# Editing an antibody Fv against pyruvate kinase

## The starting design

The starting design was an antibody Fv modelled against pyruvate kinase from Alkalihalophilus, possibly a single domain of it. All structures and outcomes described here are a model's unverified predictions, not measurements.

Target: MEKYTVDRIEDGQMAVLLKRDDEKISKDVSLDDLPKGISEGDILSIRFDEQGNIVQAKILKVEKEAALKKANDLLEKLRNKNKKS

Starting design: VH: DVQLQESGPSLVKPSQTLSLTCSVTGDSISTKGWSWIRKFPGNRLEYMGYVLGVDNTDYNPSLKSRISITRDTSKNQYYLDLNSVTTEDTATYYCANGNLAYWGQGTLVTVSA VL: DIVLTQSPATLSVTPGNSVSLSCRASQSVSLRLHWYQQKSHESPRLLIKAASNRESGIPSRFSGSGSGTDFTLSINSVETEDFGMYFCQQDKTANSTFGGGTKLEIK

Co-folded model of the target and the binder:
Amino acid sequence: MEKYTVDRIEDGQMAVLLKRDDEKISKDVSLDDLPKGISEGDILSIRFDEQGNIVQAKILKVEKEAALKKANDLLEKLRNKNKKS
Amino acid sequence: DVQLQESGPSLVKPSQTLSLTCSVTGDSISTKGWSWIRKFPGNRLEYMGYVLGVDNTDYNPSLKSRISITRDTSKNQYYLDLNSVTTEDTATYYCANGNLAYWGQGTLVTVSA
Amino acid sequence: DIVLTQSPATLSVTPGNSVSLSCRASQSVSLRLHWYQQKSHESPRLLIKAASNRESGIPSRFSGSGSGTDFTLSINSVETEDFGMYFCQQDKTANSTFGGGTKLEIK
């Protein structure tokens, strides 16, 4: 299984996925072929068959939450740095 | 064209397991999502859950302890098992594809002593 | 769970007139709101996908609009075959939910 980030969702119907270890690789996938409840920024674990069909897909919620916390912690540090200079 | 057809018993006794089969033609169940929905008397629809791939299932939390959705790709069929039924489980049961664009005819299952 | 509230519960209309059916979500579903028609003794039929995208074979008199929490299904010049139940459904979350429905009936 390979990891992808949901880069964007177009028209509420298509997800543009970027491969996490090589973001030059992108795939356009119907939301109908993915687990329900995905959002932009979600990290997915996906297995494709030899024809490129999705045969397994999971949302990696723990990995997304860790990434969001890291980004928020950095923003707080930047805000506090600017307060009394 | 994708077609779905439910089959199974129309009468089930309380405490037993309700087991239904969905037969699919015109698409392979080995990819995409495949769902079960039910409609209670009084026109209330409830999404029961789906299967995607080999072990990727997602169930309505209210049913999670009692429901199982499985598949047999060699027969192009997927299944609903609902354990420990009560009269509250009397409904018309539908199978449908993952985006709910194609539905079976529906089958009425009555749970009665 | 996201609760979808449909209004009105019943809508009586003379054929030829236009109507709007409302679906309000208890929290944002973005564009993941879909509309179904169900006539007596039939299975639900998908009309509008992702708020505004009419499914193939659905007459152009049906249209959908909205995003977030407030959604509308519009039927211009209702025809006699349009009478029946209409449901909204969200699949923004893993636990997909349906609205309680609007019955469209002849006035």

Numbering is sequential along each chain. The Fv sat over a target loop containing P35 and K36. Heavy-chain Y47 and Y50 lay against K36, Y50 and G98 hydrogen-bonded to it, and L52 rested on P35. Heavy-chain T31 and N56 reached target N53 and A57, respectively.

Target D32, in a helix, was held by heavy-chain N99 and a salt bridge from light-chain K49. Light-chain L31, R32 and A50 gathered around target G12, while light-chain K92 hydrogen-bonded to target G37 and S39.

## Light-chain N53T

Light-chain N53, in CDR-L2, only grazed target D11 and Q13. It seemed that N53T left predicted affinity about where it was. The threonine hydrogen-bonded to Q13, perhaps gaining little over bonding to water. The starting sequence remained the working design.

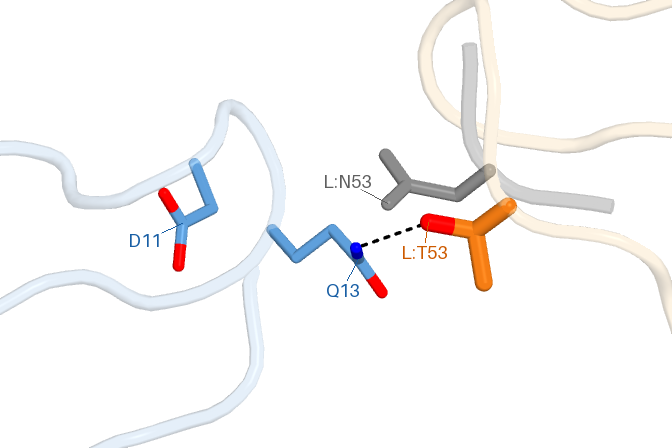
Light-chain N53T is shown with the old side chain in gray, the new one in orange, and target D11 and Q13 in blue. The close-ups each come from a single predicted structure, whose polar contacts are dashed; the text goes by what most predictions agree on, which may be fewer bonds.

## Light-chain L31Q+R32I

In CDR-L1, light-chain L31 rested on target G12, while R32 hydrogen-bonded to the G12 backbone and lay against target L31. Under L31Q+R32I, predicted affinity moved downward. The mutant could not be placed reliably and was dropped. Isoleucine's side chain cannot donate a hydrogen bond, a possible cause, though either edit could have contributed.

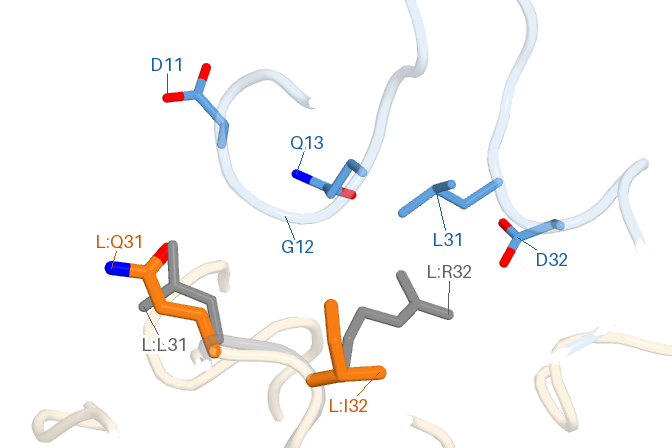
Light-chain L31Q+R32I is overlaid on the earlier pose beside target D11, G12, Q13, L31 and D32.

## Heavy-chain G98D

Heavy-chain G98, in CDR-H3, hydrogen-bonded through its backbone to target K36. Checked in silico, G98D looked like a downgrade. No dependable pose emerged, and glycine stayed. An acid near a lysine sounds attractive, but there may have been too little room for it.

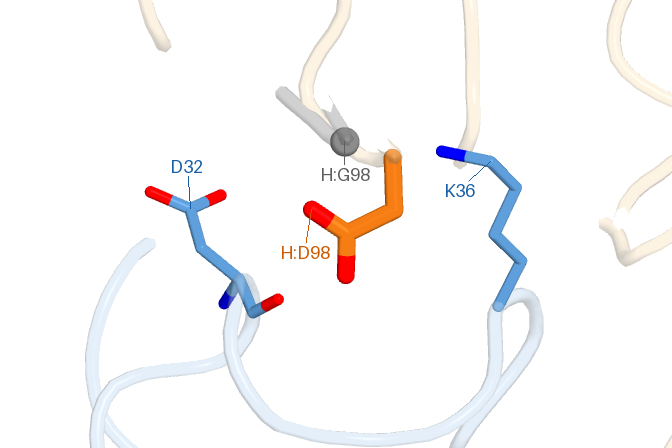
Heavy-chain G98D is shown with target D32 and K36.

## Heavy-chain N99Y

Heavy-chain N99, also in CDR-H3, lay against target D32 and hydrogen-bonded to it. N99Y appeared to leave computed affinity roughly unchanged. Tyrosine kept the contact without the bond, so its larger surface may have offset the loss. The edit was not kept.

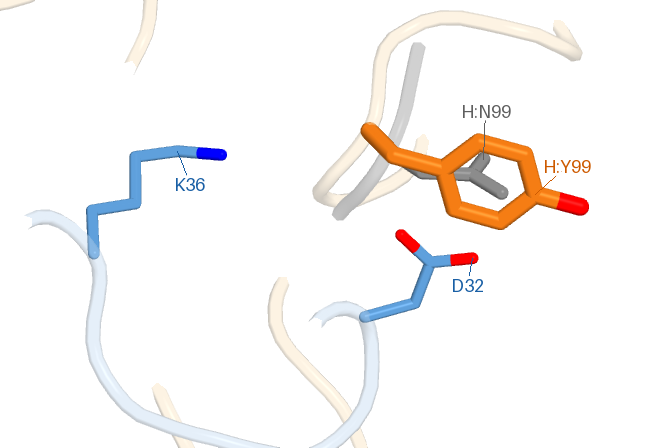
Heavy-chain N99Y is shown with target D32 and K36.

## Light-chain R32G

This edit removed the light-chain arginine side chain that met target G12 and L31. Under R32G, modelled affinity fell. The pose became uncertain, and arginine was retained. Losing its contacts, or loosening the loop with a glycine, could explain the decline.

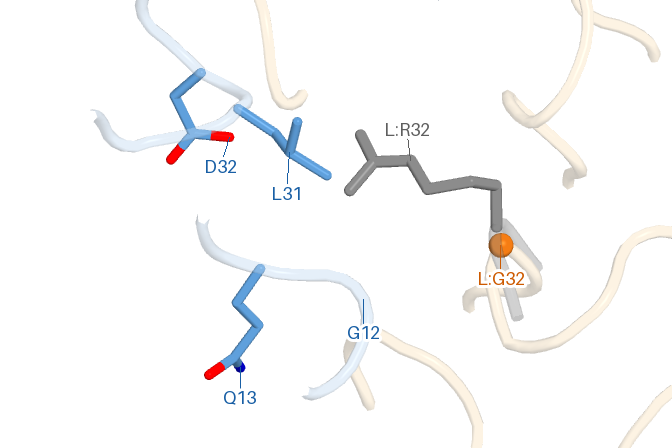
Light-chain R32G is shown with target G12, Q13, L31 and D32.

## Light-chain D91T

Light-chain D91, in CDR-L3, only brushed target K36 and G37. In the model, D91T looked like a step down. The mutant had no trustworthy placement and was set aside. Such faint contacts did not explain the result, although the aspartate's charge may have attracted K36 from a distance.

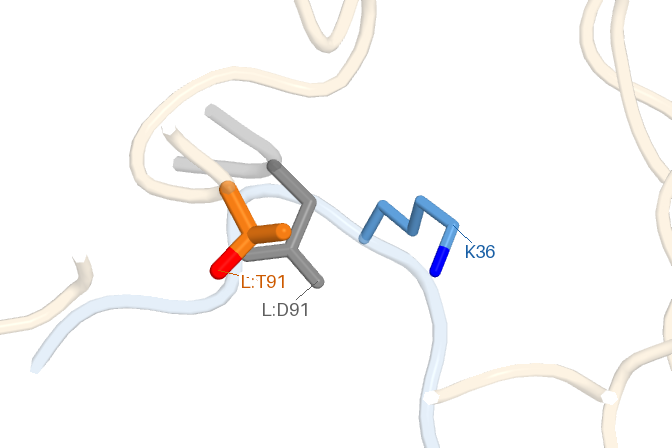
Light-chain D91T is shown with target K36.

## Heavy-chain L52N

Heavy-chain L52, in CDR-H2, rested on target P35. It seemed that L52N left predicted affinity far lower. The model found no convincing pose, and the edit was discarded. Asparagine is close to leucine in size but polar, so it probably suited the nonpolar proline ring poorly.

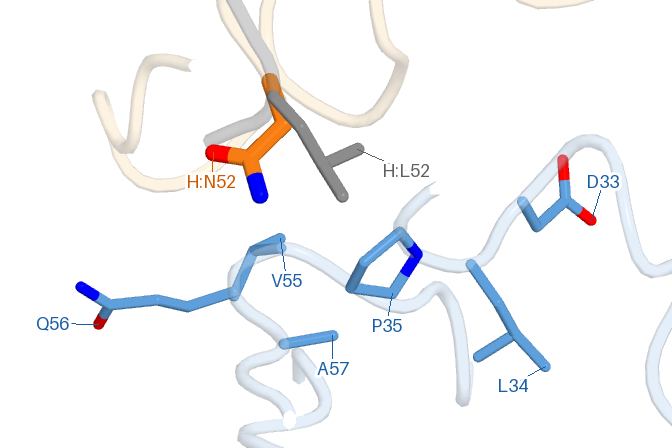
Heavy-chain L52N is overlaid on the earlier pose beside target D33 to P35 and V55 to A57.

## Light-chain R32L

Here leucine replaced the light-chain arginine that bonded to target G12 and leaned on target L31. Under R32L, computed affinity dropped sharply. The mutant lacked a reliable pose and was not kept. Nonpolar bulk apparently could not stand in for arginine's reach, charge or hydrogen bonding.

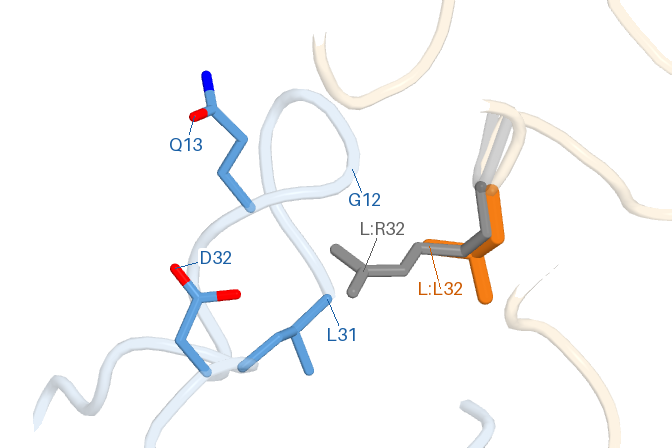
Light-chain R32L is overlaid on the earlier pose beside target G12, Q13, L31 and D32.

## Light-chain D91S

Serine was next substituted for light-chain D91, at the fringe of target K36 and G37. Checked computationally, D91S looked like a downgrade. Its placement was uncertain, and aspartate stayed. Both serine and threonine remove the carboxylate, suggesting that this group supported either electrostatic attraction or the loop's shape.

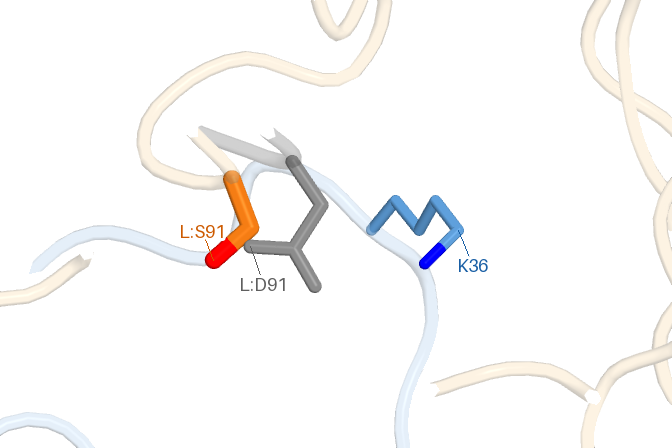
Light-chain D91S is shown with target K36.

## Heavy-chain Y50D + light-chain N53D

Heavy-chain Y50 lay along target K36 and hydrogen-bonded to its backbone, while light-chain N53 grazed target D11 and Q13. Under the two edits, predicted affinity moved downward. No clear pose formed, and neither was kept. The lost ring or repulsion from target D11 could have been responsible, but the pair did not separate these possibilities.

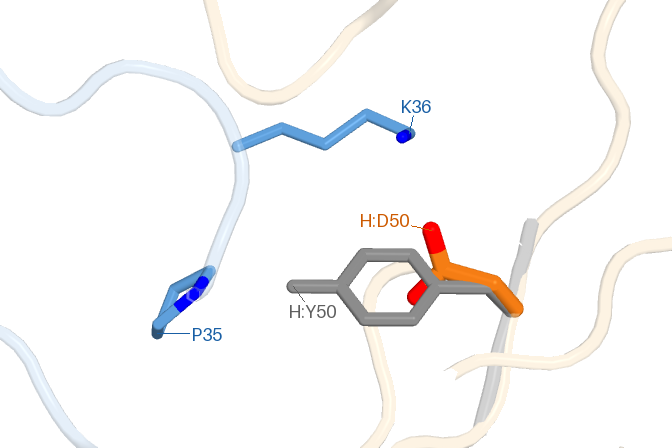
Heavy-chain Y50D is overlaid on the earlier pose beside target P35 and K36.

## Heavy-chain L52F

This edit put an aromatic ring where heavy-chain L52 met target P35. L52F appeared to leave predicted affinity far higher. Phenylalanine kept P35 and also reached target D33, L34, I54 and A57. It probably filled a largely nonpolar patch that leucine only partly covered and asparagine suited poorly. This mutant became the working design.

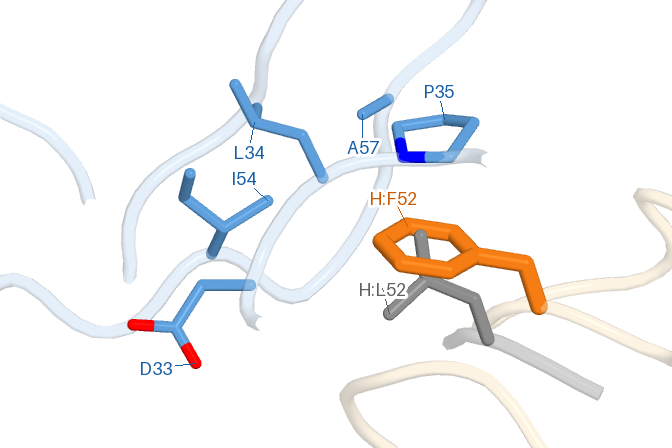
Heavy-chain L52F is shown with target D33, L34, P35, I54 and A57.

## Light-chain K92Y

In the new working design, light-chain K92 of CDR-L3 only skimmed target G37, I38 and S39. Checked in silico, K92Y looked like a wash. Tyrosine likewise skimmed G37 and S39, suggesting that neither side chain contributed much. Lysine stayed.

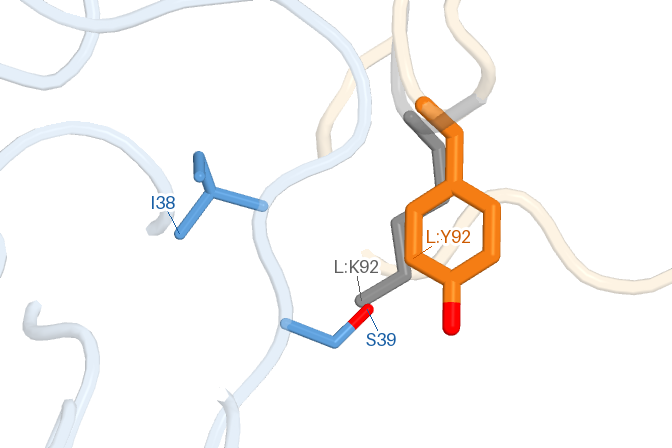
Light-chain K92Y is shown with target I38 and S39.

## Light-chain A94S

Light-chain A94, in CDR-L3, sat against target K36. It seemed that A94S left modelled affinity about where it was. Serine preserved that contact, with no apparent benefit from its hydroxyl, while heavy-chain V54 lost its packing against target Q56. The edit was not carried forward.

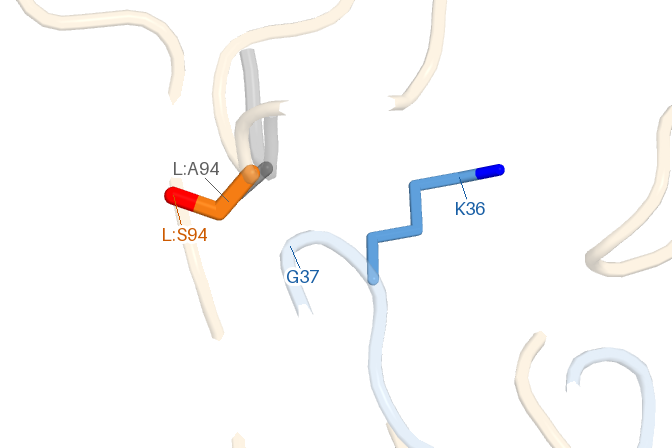
Light-chain A94S is shown with target K36 and G37.

## Heavy-chain Y50H+N56Y

In CDR-H2, heavy-chain Y50 and N56 hydrogen-bonded to the backbones of target K36 and A57, respectively. Under Y50H+N56Y, predicted affinity declined. Histidine still touched K36, the new tyrosine lay against target P35 and K58, and heavy-chain D55 gained a salt bridge to K58. Both bonds to the target backbone vanished, however, which plausibly outweighed the gains. The pair was dropped, with neither edit's share established.

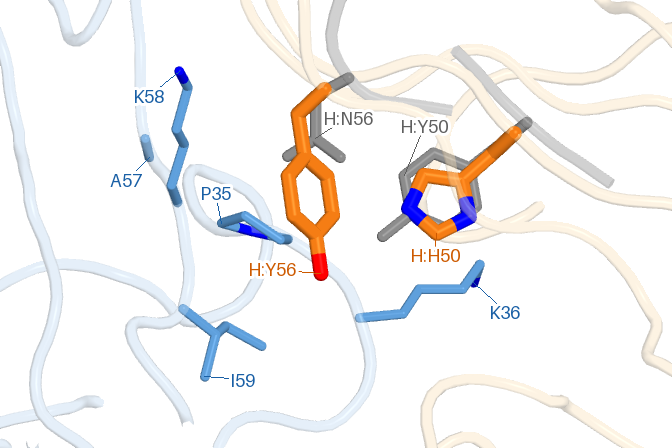
Heavy-chain Y50H+N56Y is shown with target P35, K36, A57, K58 and I59.

## Heavy-chain N56Q

This edit lengthened by one carbon the heavy-chain amide that bonded to the backbone of target A57. In the model, N56Q looked like an upgrade. Glutamine kept the bond, and heavy-chain T31 regained a contact with target N53 that the working design had lacked. The extra reach may have let the heavy chain settle more comfortably. N56Q joined L52F in the working design.

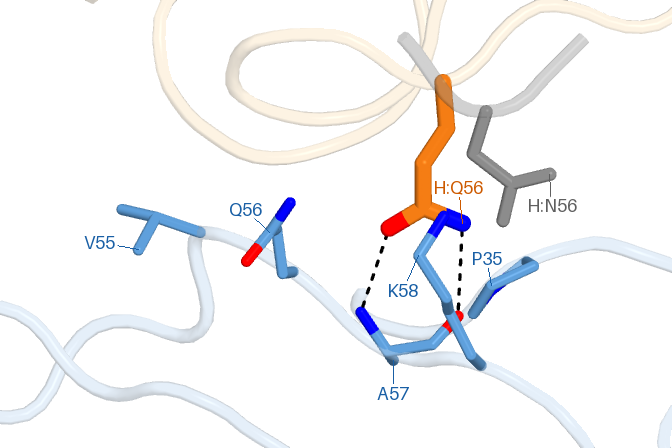
Heavy-chain N56Q is shown with target P35 and V55 to K58.

## Heavy-chain G98A + light-chain R32G

Heavy-chain G98 bonded through its backbone to target K36, and light-chain R32 engaged target G12 and L31. Together, the edits appeared to leave computed affinity far lower. Alanine kept the backbone bond, but the new glycine made no lasting contact. Heavy-chain T31, F52 and D55 also lost interactions with target N53, I54 and Q56, respectively. R32G alone had hurt earlier and probably contributed here, while the effect of G98A remained unknown. Neither was kept.

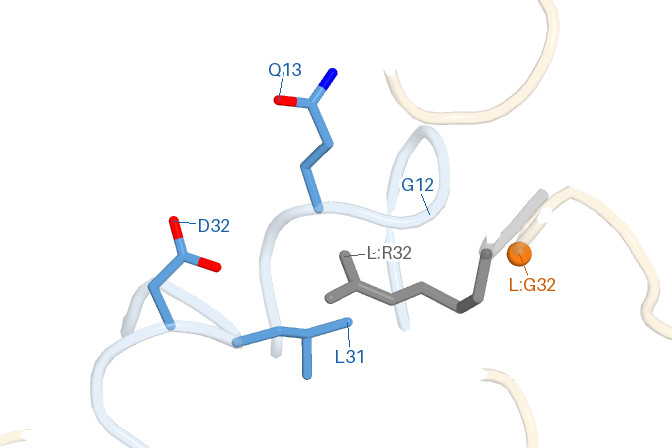
Light-chain R32G is shown with target G12, Q13, L31 and D32.

## Heavy-chain S30R+V54L

Heavy-chain S30, in CDR-H1, grazed target V55. Heavy-chain V54, in CDR-H2, lay against target strand residues V55 and Q56, sharing a backbone-to-backbone hydrogen bond with V55. Under S30R+V54L, predicted affinity moved upward.

Leucine kept the bond and packing with V55, while heavy-chain D55 took over packing against target Q56. Arginine only brushed target D49, I54 and V55. A better fit along the strand or attraction to D49 may have helped, but neither edit could be credited alone. Both entered the working design.

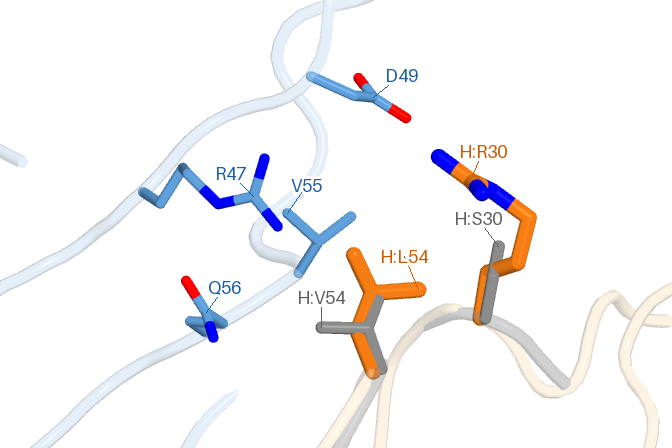
Heavy-chain S30R+V54L is shown with target R47, D49, V55 and Q56.

## The final design

The best design overall carried heavy-chain S30R+L52F+V54L+N56Q and an unchanged light chain. It was predicted to bind far better than the start, with a confidently modelled interface.

Final design: VH: DVQLQESGPSLVKPSQTLSLTCSVTGDSIRTKGWSWIRKFPGNRLEYMGYVFGLDQTDYNPSLKSRISITRDTSKNQYYLDLNSVTTEDTATYYCANGNLAYWGQGTLVTVSA VL: DIVLTQSPATLSVTPGNSVSLSCRASQSVSLRLHWYQQKSHESPRLLIKAASNRESGIPSRFSGSGSGTDFTLSINSVETEDFGMYFCQQDKTANSTFGGGTKLEIK

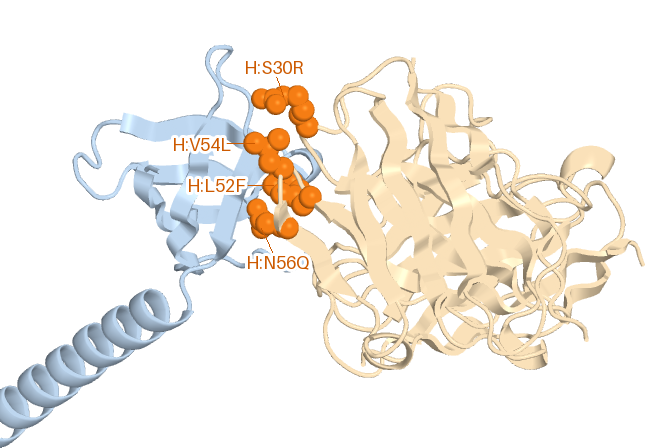
The whole final complex is shown with the target in pale blue, the binder in pale orange, and side chains that differ from the start as orange spheres.

## What this target wants from a binder

The predictions most clearly favored a large nonpolar side chain, phenylalanine, at heavy-chain 52, covering the patch around target P35 and I54. They also favored glutamine at heavy-chain 56, bonded to the target A57 backbone, and arginine and leucine as a pair at heavy-chain 30 and 54.

Around target K36, the favored design retained heavy-chain Y47, Y50 and G98, with acidic light-chain D91 nearby. Light-chain R32 held the target G12 backbone, and light-chain K49 paired with target D32. Light-chain 53, 92 and 94 and heavy-chain 99 each tolerated the one substitution tried there alone, without gain.

The predictions argued against a polar amide at heavy-chain 52, an acid at heavy-chain 98, and replacing light-chain R32 or D91. Both mutants that replaced heavy-chain Y50 also fared worse, though each carried a second edit. Overall, they favored extending nonpolar contact while preserving hydrogen bonds to the target's backbone.